Engineer: The target is the CRISPR type III-B/RAMP module-associated protein Cmr5, from Campylobacterota.

Target sequence: MSKQIDTYIPLAIKAIEALNIANNDGEVAKQFNGYIASFGASMRQAGLLATVLFYANANSKAEKEREKVVTAIEKIIGCSIINNNRVEKSTRAKVENAAVALKLAIRTYKLV

Starting minibinder: SSFETEVLREIWPVIQAGETDLMKILDVIKELTGGDEPLSFLILASIVSLVESGDESLNPAKMSEDELIDAFEKYKSQ

Folding the sequences together gives this model.
């Protein structure tokens, strides 16, 4: 098991609270759990840059909630994922681990 | 597919004018596809593959439309 993932789990919980991903009753929308899963699948199928661009291109209310996956990951890793239309190699590994940590942290909440 | 080629043909003037902001390009893609998310993502992923290839022969100011379509088809299959 990656020790970076273990380090990221408390940071993921803080991001969930800071971004109001969980409501005051400790509940997380089922749709948000789906957004995390889709983010992971898209990374594997199309790569990180395209996935982050697509998630960050948020115009509707639902898209703005989905964008929180990217915002949470950036809070966990402490930096922007994309710089100059690129994702650095060292950032790719951190994003992958942060996405896993976010998924694990969500499991501590009731899904509604 | 011919629809993907049509979308590429519509966004290419923006790229040739020097627009490299991939977020603005995605906005155009979404407009052209009518908000079709799977299709918009497929087209975006193909363009991103082109950008990430680092192939300097892909200079939009110097390429013909046929050369651009060929490059798009080449990289979308990866």
């Amino acid at each position: 098991m990656s020790k970076q993932i273990d380090t990221y789990i408390p940071l993921a919980i803080k991001a969930i609270e800071a971004l109001n991903i969980a409501n005051n009753d400790g509940e997380v929308a089922k749709q948000f759990n789906g957004y995390i899963a889709s983010f992971g699948a898209s990374m594997r199928q199309a790569g990180l840059l395209a996935t982050v661009l697509f998630y960050a291109n948020a115009n509707s209310k639902a898209e703005k909630e989905r964008e929180k996956v990217v915002t949470a990951i950036e809070k966990i890793i402490g930096c922007s994922i994309i710089n100059n239309n690129r994702v650095e190699k060292s950032t790719r590994a951190k994003v992958e681990n942060a996405a896993v940590a976010l998924k694990l942290a969500i499991r501590t909440y009731k899904l509604v | 597919s011919s629809f993907e080629t049509e979308v590429l043909r519509e966004i290419w003037p923006v790229i040739q004018a020097g627009e490299t902001d991939l977020m603005k390009i995605l906005d155009v893609i979404k407009e052209l596809t009518g908000g079709d998310e799977p299709l918009s993502f497929l087209i975006l992923a193909s363009i991103v593959s082109l950008v990430e290839s680092g192939d300097e022969s892909l200079n939009p100011a110097k390429m013909s439309e046929d050369e651009l379509i060929d490059a798009f088809e080449k990289y979308k299959s990866q």

Analyst: Every structure and every effect on binding here is a computed prediction, not a measurement.

Engineer: The first step makes E37D, F41V and L44V in the binder's third helix. What do the old residues touch?

Analyst: Glu37 rests on the target's Phe54 and forms a salt bridge with its Arg66. Phe41 covers the target's Ser42, Ala46, Ala50, Thr51 and Phe54, while Leu44 meets Ala50, Leu53 and Phe54. Predicted affinity decreases sharply, and no reliable bound structure emerges. All three replacements are shorter, so they probably leave gaps.

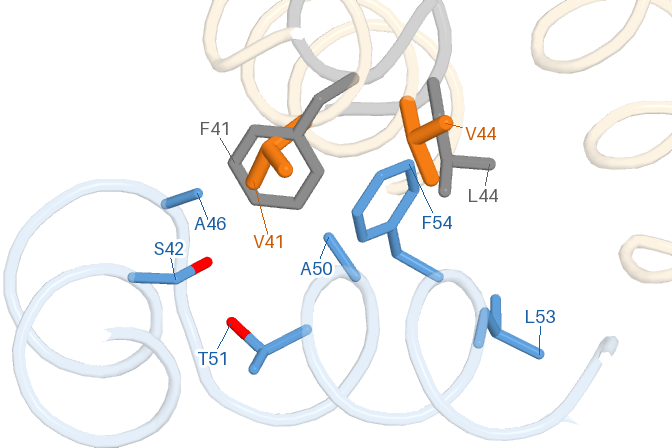
Binder mutations F41V and L44V near the target's Ala50, Leu53 and Phe54, with old side chains gray, new ones orange and target residues blue. Dashes in these pictures mark polar contacts in a single prediction; the discussion ignores those that don't recur across predictions.

Engineer: What about E37Q, A45D and E52S? Besides Glu37, that changes Ala45, which grazes the target's Ala46 and Ala50, and Glu52, which lies against its Leu49.

Analyst: This scores far below the baseline, still the starting design, and its placement is uncertain. Glutamine cannot form a salt bridge, and aspartate brings charge toward a nonpolar patch. Either could contribute.

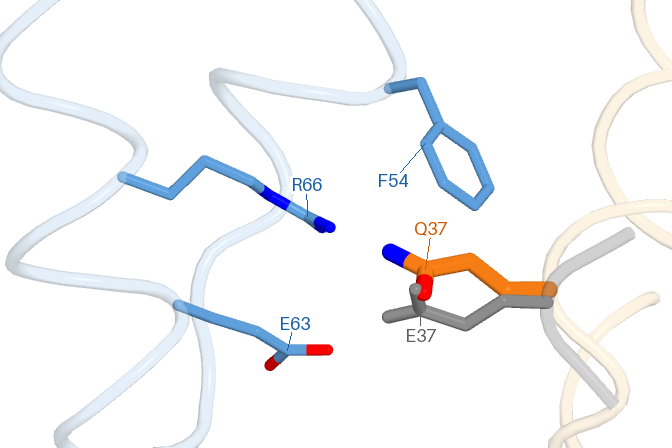
E37Q laid onto the baseline's pose, with the target's Phe54, Glu63 and Arg66.

Engineer: Next come M23I, S40T and E52S. Met23, in the binder's second helix, touches the target's Leu53, Ala56 and Asn57. Ser40 brushes its Phe54, and Glu52 meets its Leu49.

Analyst: They are predicted to weaken binding greatly, leaving no dependable pose. Isoleucine and threonine branch close to the backbone and may fit these helices poorly, but I cannot separate their effects from that of E52S.

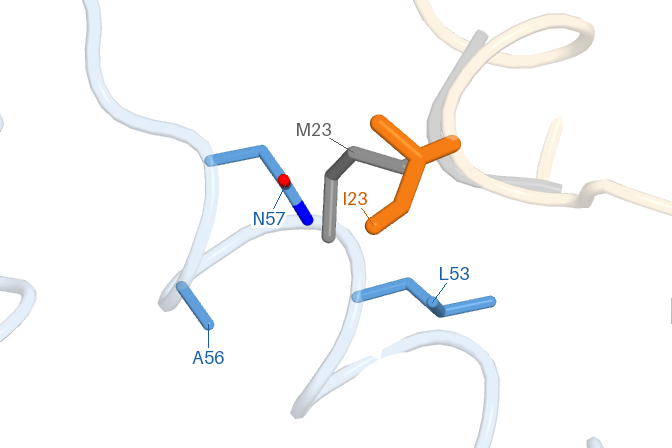
M23I beside the target's Leu53, Ala56 and Asn57.

Engineer: And E37R, F41R and A45L? These replace the binder's partner for the target's Arg66, the ring over its Ala50 and Phe54, and the methyl near its Ala46.

Analyst: Again there is a large decrease in predicted affinity, with no trustworthy complex. Arg37 would face another positive charge, and Arg41 would put charge on a largely nonpolar surface. Both are plausible costs.

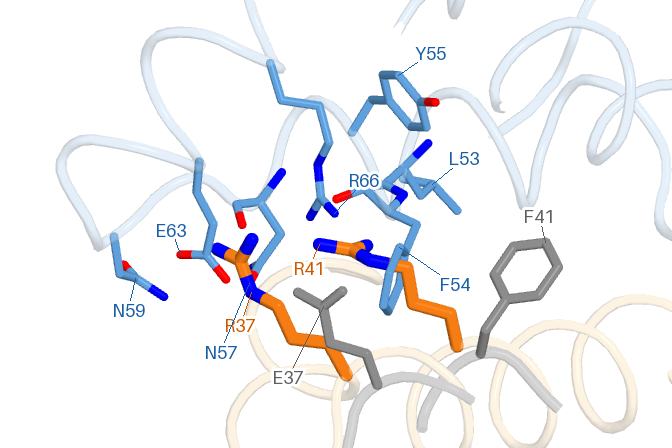
F41R and E37R laid onto the baseline's pose, with target residues including Phe54, Glu63 and Arg66.

Engineer: What does D27S do alone? The binder's Asp27 hydrogen-bonds to Asn57, in a target loop.

Analyst: It scores far below the baseline, and the binder finds no settled position. Serine is shorter and uncharged but can still hydrogen-bond, so the contacts do not explain a drop this large.

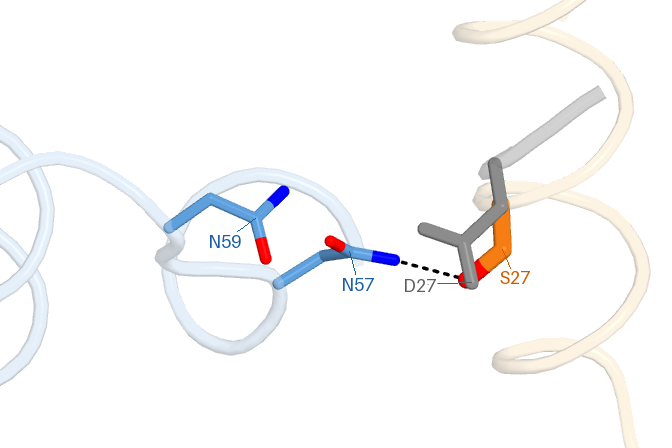
D27S with the target's Asn57 and Asn59.

Engineer: Now L26Y, D27E and K30R, along the binder's second helix. What do Leu26 and Lys30 contact alongside Asp27?

Analyst: Leu26 nestles against the target's Phe54 and Asn57. Lys30 hydrogen-bonds to that asparagine, including its backbone, and pairs with the target's Glu63. The combination is predicted to diminish binding severely, with no credible pose. Charges are preserved, but every side chain grows, which may crowd the target's Asn57.

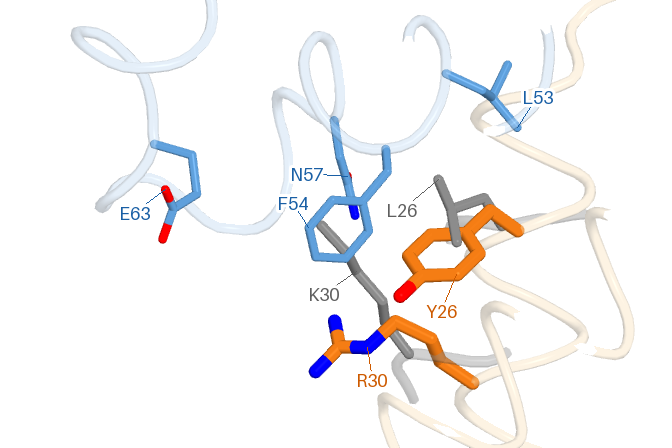
L26Y and K30R near the target's Leu53, Phe54, Asn57 and Glu63.

Engineer: Take L22H, M23F and F41L. The binder's Leu22 touches the target's Leu53 and Asn85, Met23 shares that Leu53, and Phe41 spans the patch around the target's Ala50.

Analyst: Predicted affinity decreases steeply, and the new contacts cannot be read reliably. Histidine adds polarity, phenylalanine adds rigid bulk and leucine covers less surface than a ring, so several hydrophobic contacts may suffer together.

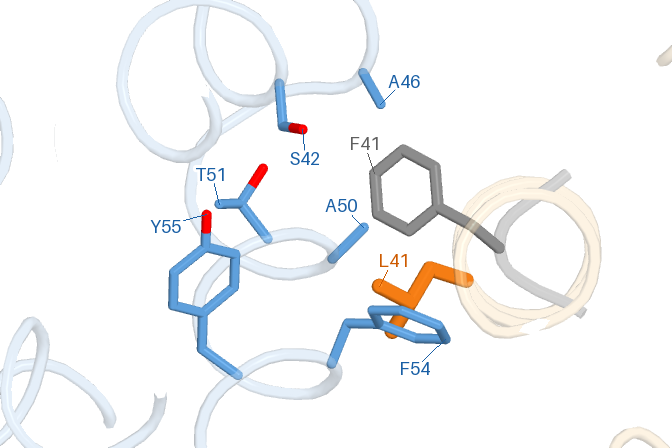
F41L laid onto the baseline's pose, with target residues including Ala46, Ala50 and Phe54.

Engineer: How about W12N, E67Q and K74E? Trp12 is in the binder's first helix, Glu67 and Lys74 are in its fourth, and none keeps contact with the target.

Analyst: These are predicted to boost binding greatly, and they carry forward as the new baseline. The replacements do not engage the target either, so direct contacts offer no explanation. They might favor the binder's fold or helix arrangement, but no single mutation can take the credit.

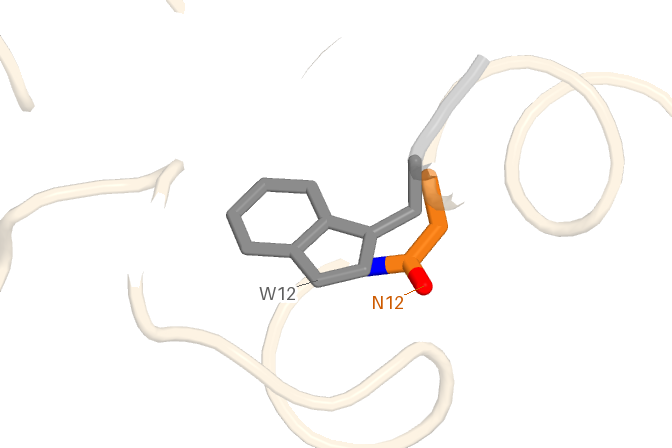
W12N on the binder, with no target residue close enough to draw.

Engineer: On that baseline, what does M23F do by itself? Met23 lies against the target's Leu53, Ala56 and Asn57.

Analyst: It is predicted to weaken binding. Phe23 touches the same residues, while the binder's Leu22 gains a backbone hydrogen bond to the target's Asn85 and Lys30 settles against its Asn57. The added contacts do not account for the decline. Perhaps flexible methionine fits this spot better than a rigid ring.

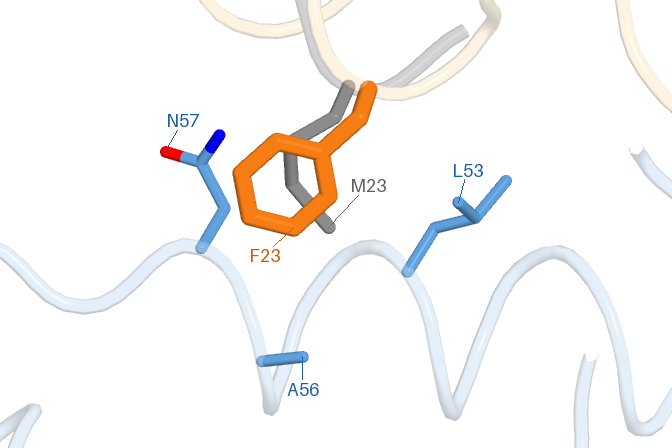
M23F against the target's Leu53, Ala56 and Asn57.

Engineer: Then L22Q, L26I and K30E. The two binder leucines cover the target's Leu53 and Phe54, and Lys30 links to its Asn57 and Glu63.

Analyst: The variant scores well below the baseline, a large drop with no dependable structure. Glu30 would turn attraction to the target's Glu63 into repulsion, and Gln22 would make a hydrophobic contact polar. Their separate costs are unknown.

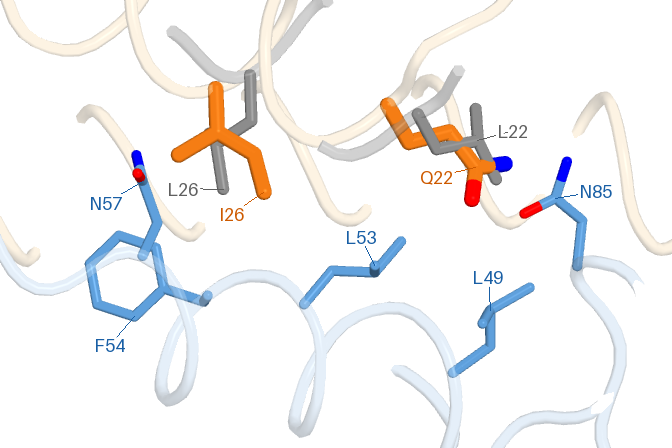
L26I and L22Q near the target's Leu53, Phe54, Asn57 and Asn85.

Engineer: What about D27S on the present baseline, where Asp27 still hydrogen-bonds to the target's Asn57?

Analyst: Predicted affinity is essentially unchanged, so Asp27 stays. Ser27 keeps the hydrogen bond, the binder's Met23 backbone also bonds to the target's Asn57, and Leu26 reaches its Leu53. The same mutation scores far below the starting design when made there, which suggests that tolerance depends on the rest of the binder.

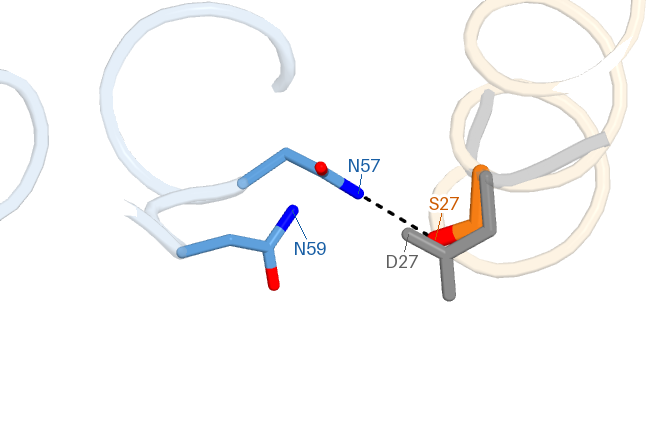
D27S beside the target's Asn57 and Asn59.

Engineer: Next is P13K. Pro13 sits in the binder's first helix and has no lasting contact with the target.

Analyst: This is predicted to strengthen binding, and it joins the baseline. Lys13 makes no lasting contact either, but the binder's Leu22 gains a backbone hydrogen bond to the target's Asn85, and Leu26 extends to its Leu53. Proline lacks the backbone NH that helices use for hydrogen bonding, so replacing it may steady the fold. Both new contacts also appear in variants that do not improve, so they are unlikely to be the whole reason.

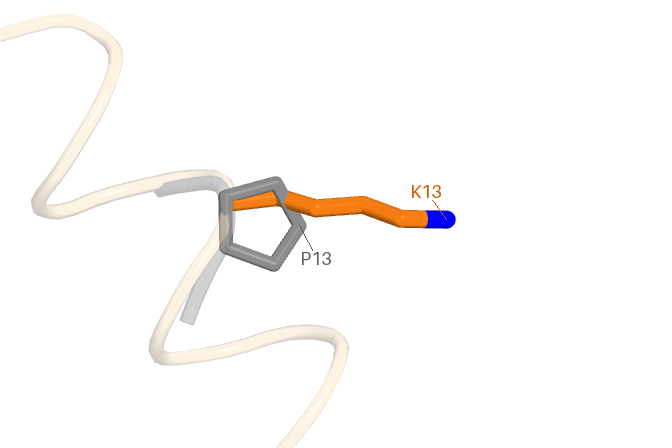
P13K on the binder, with no target residue near enough to show.

Engineer: And F41R alone? The binder's Phe41 now rests on the target's Ala46, Ala50 and Phe54.

Analyst: Predicted affinity decreases drastically, and no convincing pose remains. Here the cost belongs to one position. The target's small alanines and neighboring aromatic ring probably suit a broad hydrophobic side chain, and offer little to compensate for burying arginine's charge.

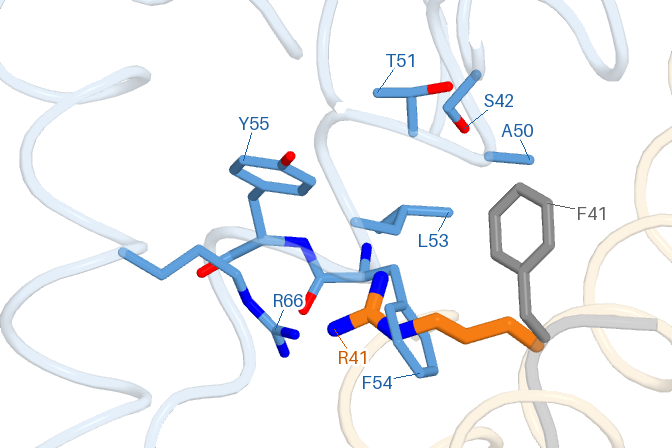
F41R laid onto the baseline's pose, with target residues including Ala50, Phe54 and Arg66.

Engineer: What happens with I11L? Ile11 is another first-helix binder residue without a stable target contact.

Analyst: It scores level with the baseline and is not kept. Leu11 also stays off the target, though the binder's Lys30 now leans on the target's Asn57. Exchanging similar hydrophobic residues probably disturbs little here.

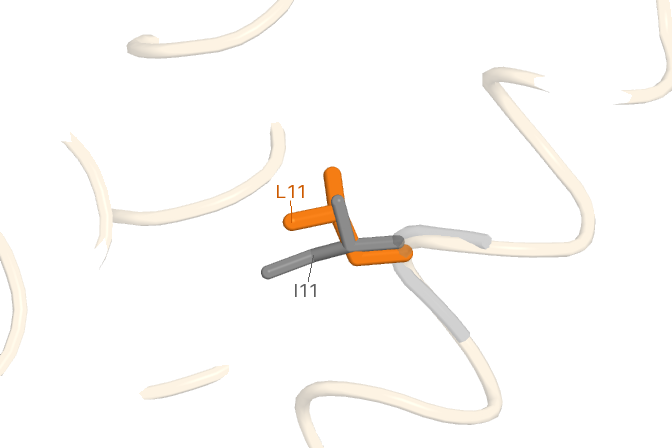
I11L on the binder, with no target residue within drawing range.

Engineer: Consider D21E, in the loop before the binder's second helix. Asp21 only skims the target's Asn85.

Analyst: Predicted binding holds about steady, and the baseline stands. Glu21 makes the same glancing contact with the same charge, so the extra length seems to add nothing.

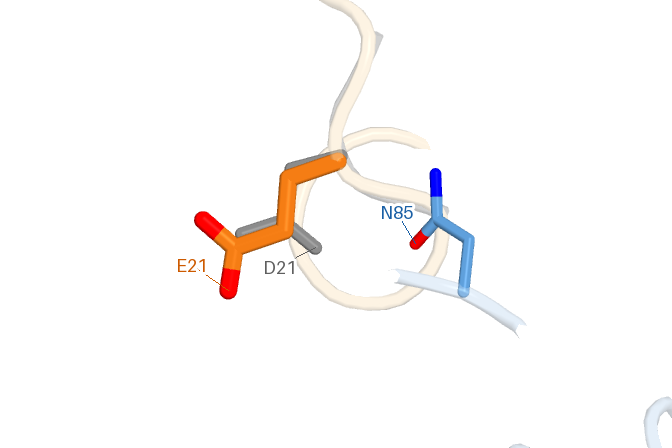
D21E near the target's Asn85.

Engineer: How does K30Q fare? The binder's Lys30 has its hydrogen bonding to the target's Asn57 and its salt bridge to Glu63.

Analyst: It is predicted to diminish binding. Gln30 loses those interactions and only brushes the target's Phe54, Asn57 and Ser60. Elsewhere, the binder's Leu22 reaches the target's Leu49, Asp27 hydrogen-bonds to its Asn59, and Glu37 is no longer close to the like charge of its Glu63. Those changes apparently cannot make up for lysine's reach and positive charge.

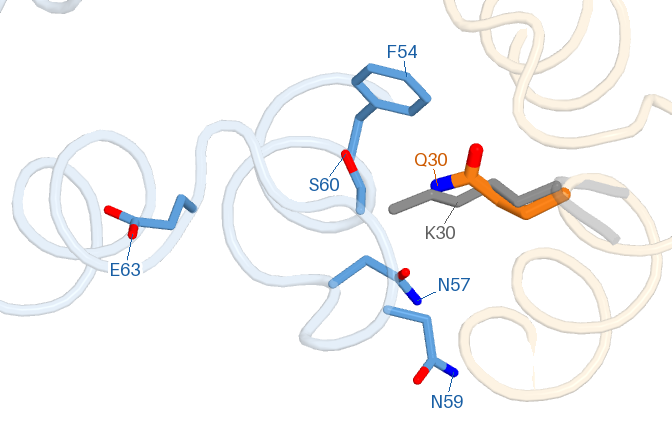
K30Q with the target's Phe54, Asn57, Asn59, Ser60 and Glu63.

Engineer: Now L22F, A45D and E52A. What do those binder positions touch in this baseline?

Analyst: Leu22 meets the target's Leu53 and Asn85, and Ala45 sits lightly by its Ala46 and Ala50. Glu52 lies on the target's Leu49 and now pairs with its Arg92. The variant scores far below the baseline, without a reliable pose. Alanine cannot keep the salt bridge, aspartate again faces nonpolar residues, and phenylalanine may be too bulky. Any of these could matter.

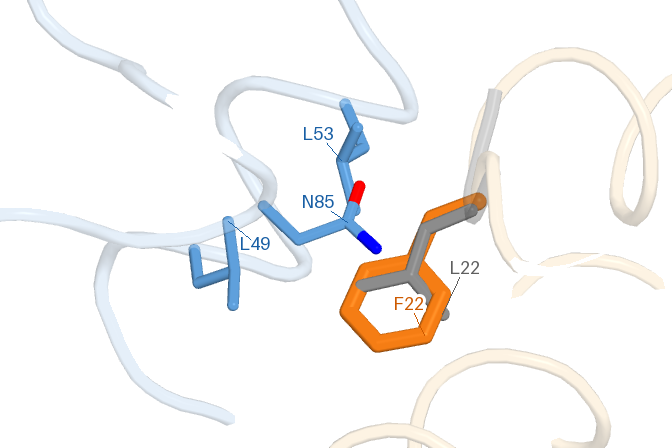
L22F laid onto the baseline's pose, with the target's Leu49, Leu53 and Asn85.

Engineer: What about E37D, F41S and E52I? The binder's glutamates pair with the target's Arg66 and Arg92, with Phe41 on the hydrophobic patch between them.

Analyst: They are predicted to weaken binding greatly, and the complex is left unresolved. Serine gives up the ring, isoleucine removes a charge and aspartate shortens the other charge's reach, so the third helix probably loses its hold in several places.

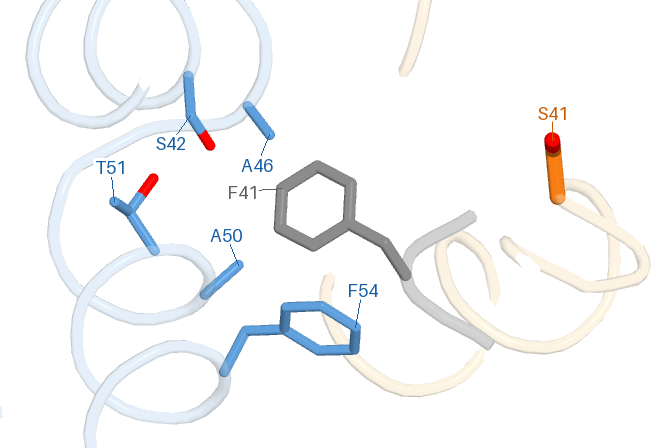
F41S laid onto the baseline's pose, with the target's Ser42, Ala46, Ala50, Thr51 and Phe54.

Engineer: Which design comes out best overall?

Analyst: The one carrying W12N, P13K, E67Q and K74E. It scores far above the start and has a confidently predicted interface, although none of its mutations contacts the target consistently.

Final sequence: SSFETEVLREINKVIQAGETDLMKILDVIKELTGGDEPLSFLILASIVSLVESGDESLNPAKMSEDQLIDAFEEYKSQ

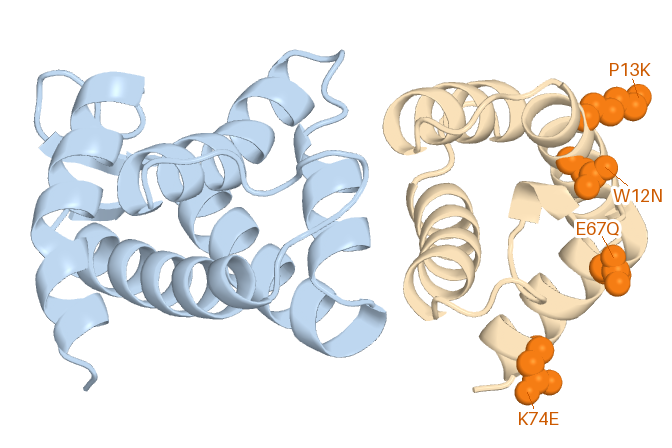
The final complex, with the target pale blue, the binder pale orange and side chains that differ from the start as orange spheres.

Engineer: So what does this target want from a binder?

Analyst: The predictions favor hydrophobic cover for the target's Ala46, Leu49, Ala50, Leu53 and Phe54. The binder supplies it through Leu22, Met23, Leu26, Phe41, Leu44 and Val48. Single mutations support phenylalanine over arginine at 41 and methionine over phenylalanine at 23. The leucines change only in combinations, and Val48 is untested.

Around that patch, they favor matched polar partners. The binder's Lys30 serves the target's Asn57 and Glu63, and position 27 offers Asn57 a hydrogen bond, with serine tolerated in only one of the two backgrounds. The backbone at binder positions 20 and 22 bonds to the target's Asn85. The binder's Glu37 and Glu52 pair with the target's Arg66 and Arg92, though neither is tested alone.

The predictions argue against putting charge into the hydrophobic patch, removing the positive charge at binder position 30, or shrinking several contact residues together. They favor keeping this binding face and refining the helices that support it, as with replacing the proline at binder position 13.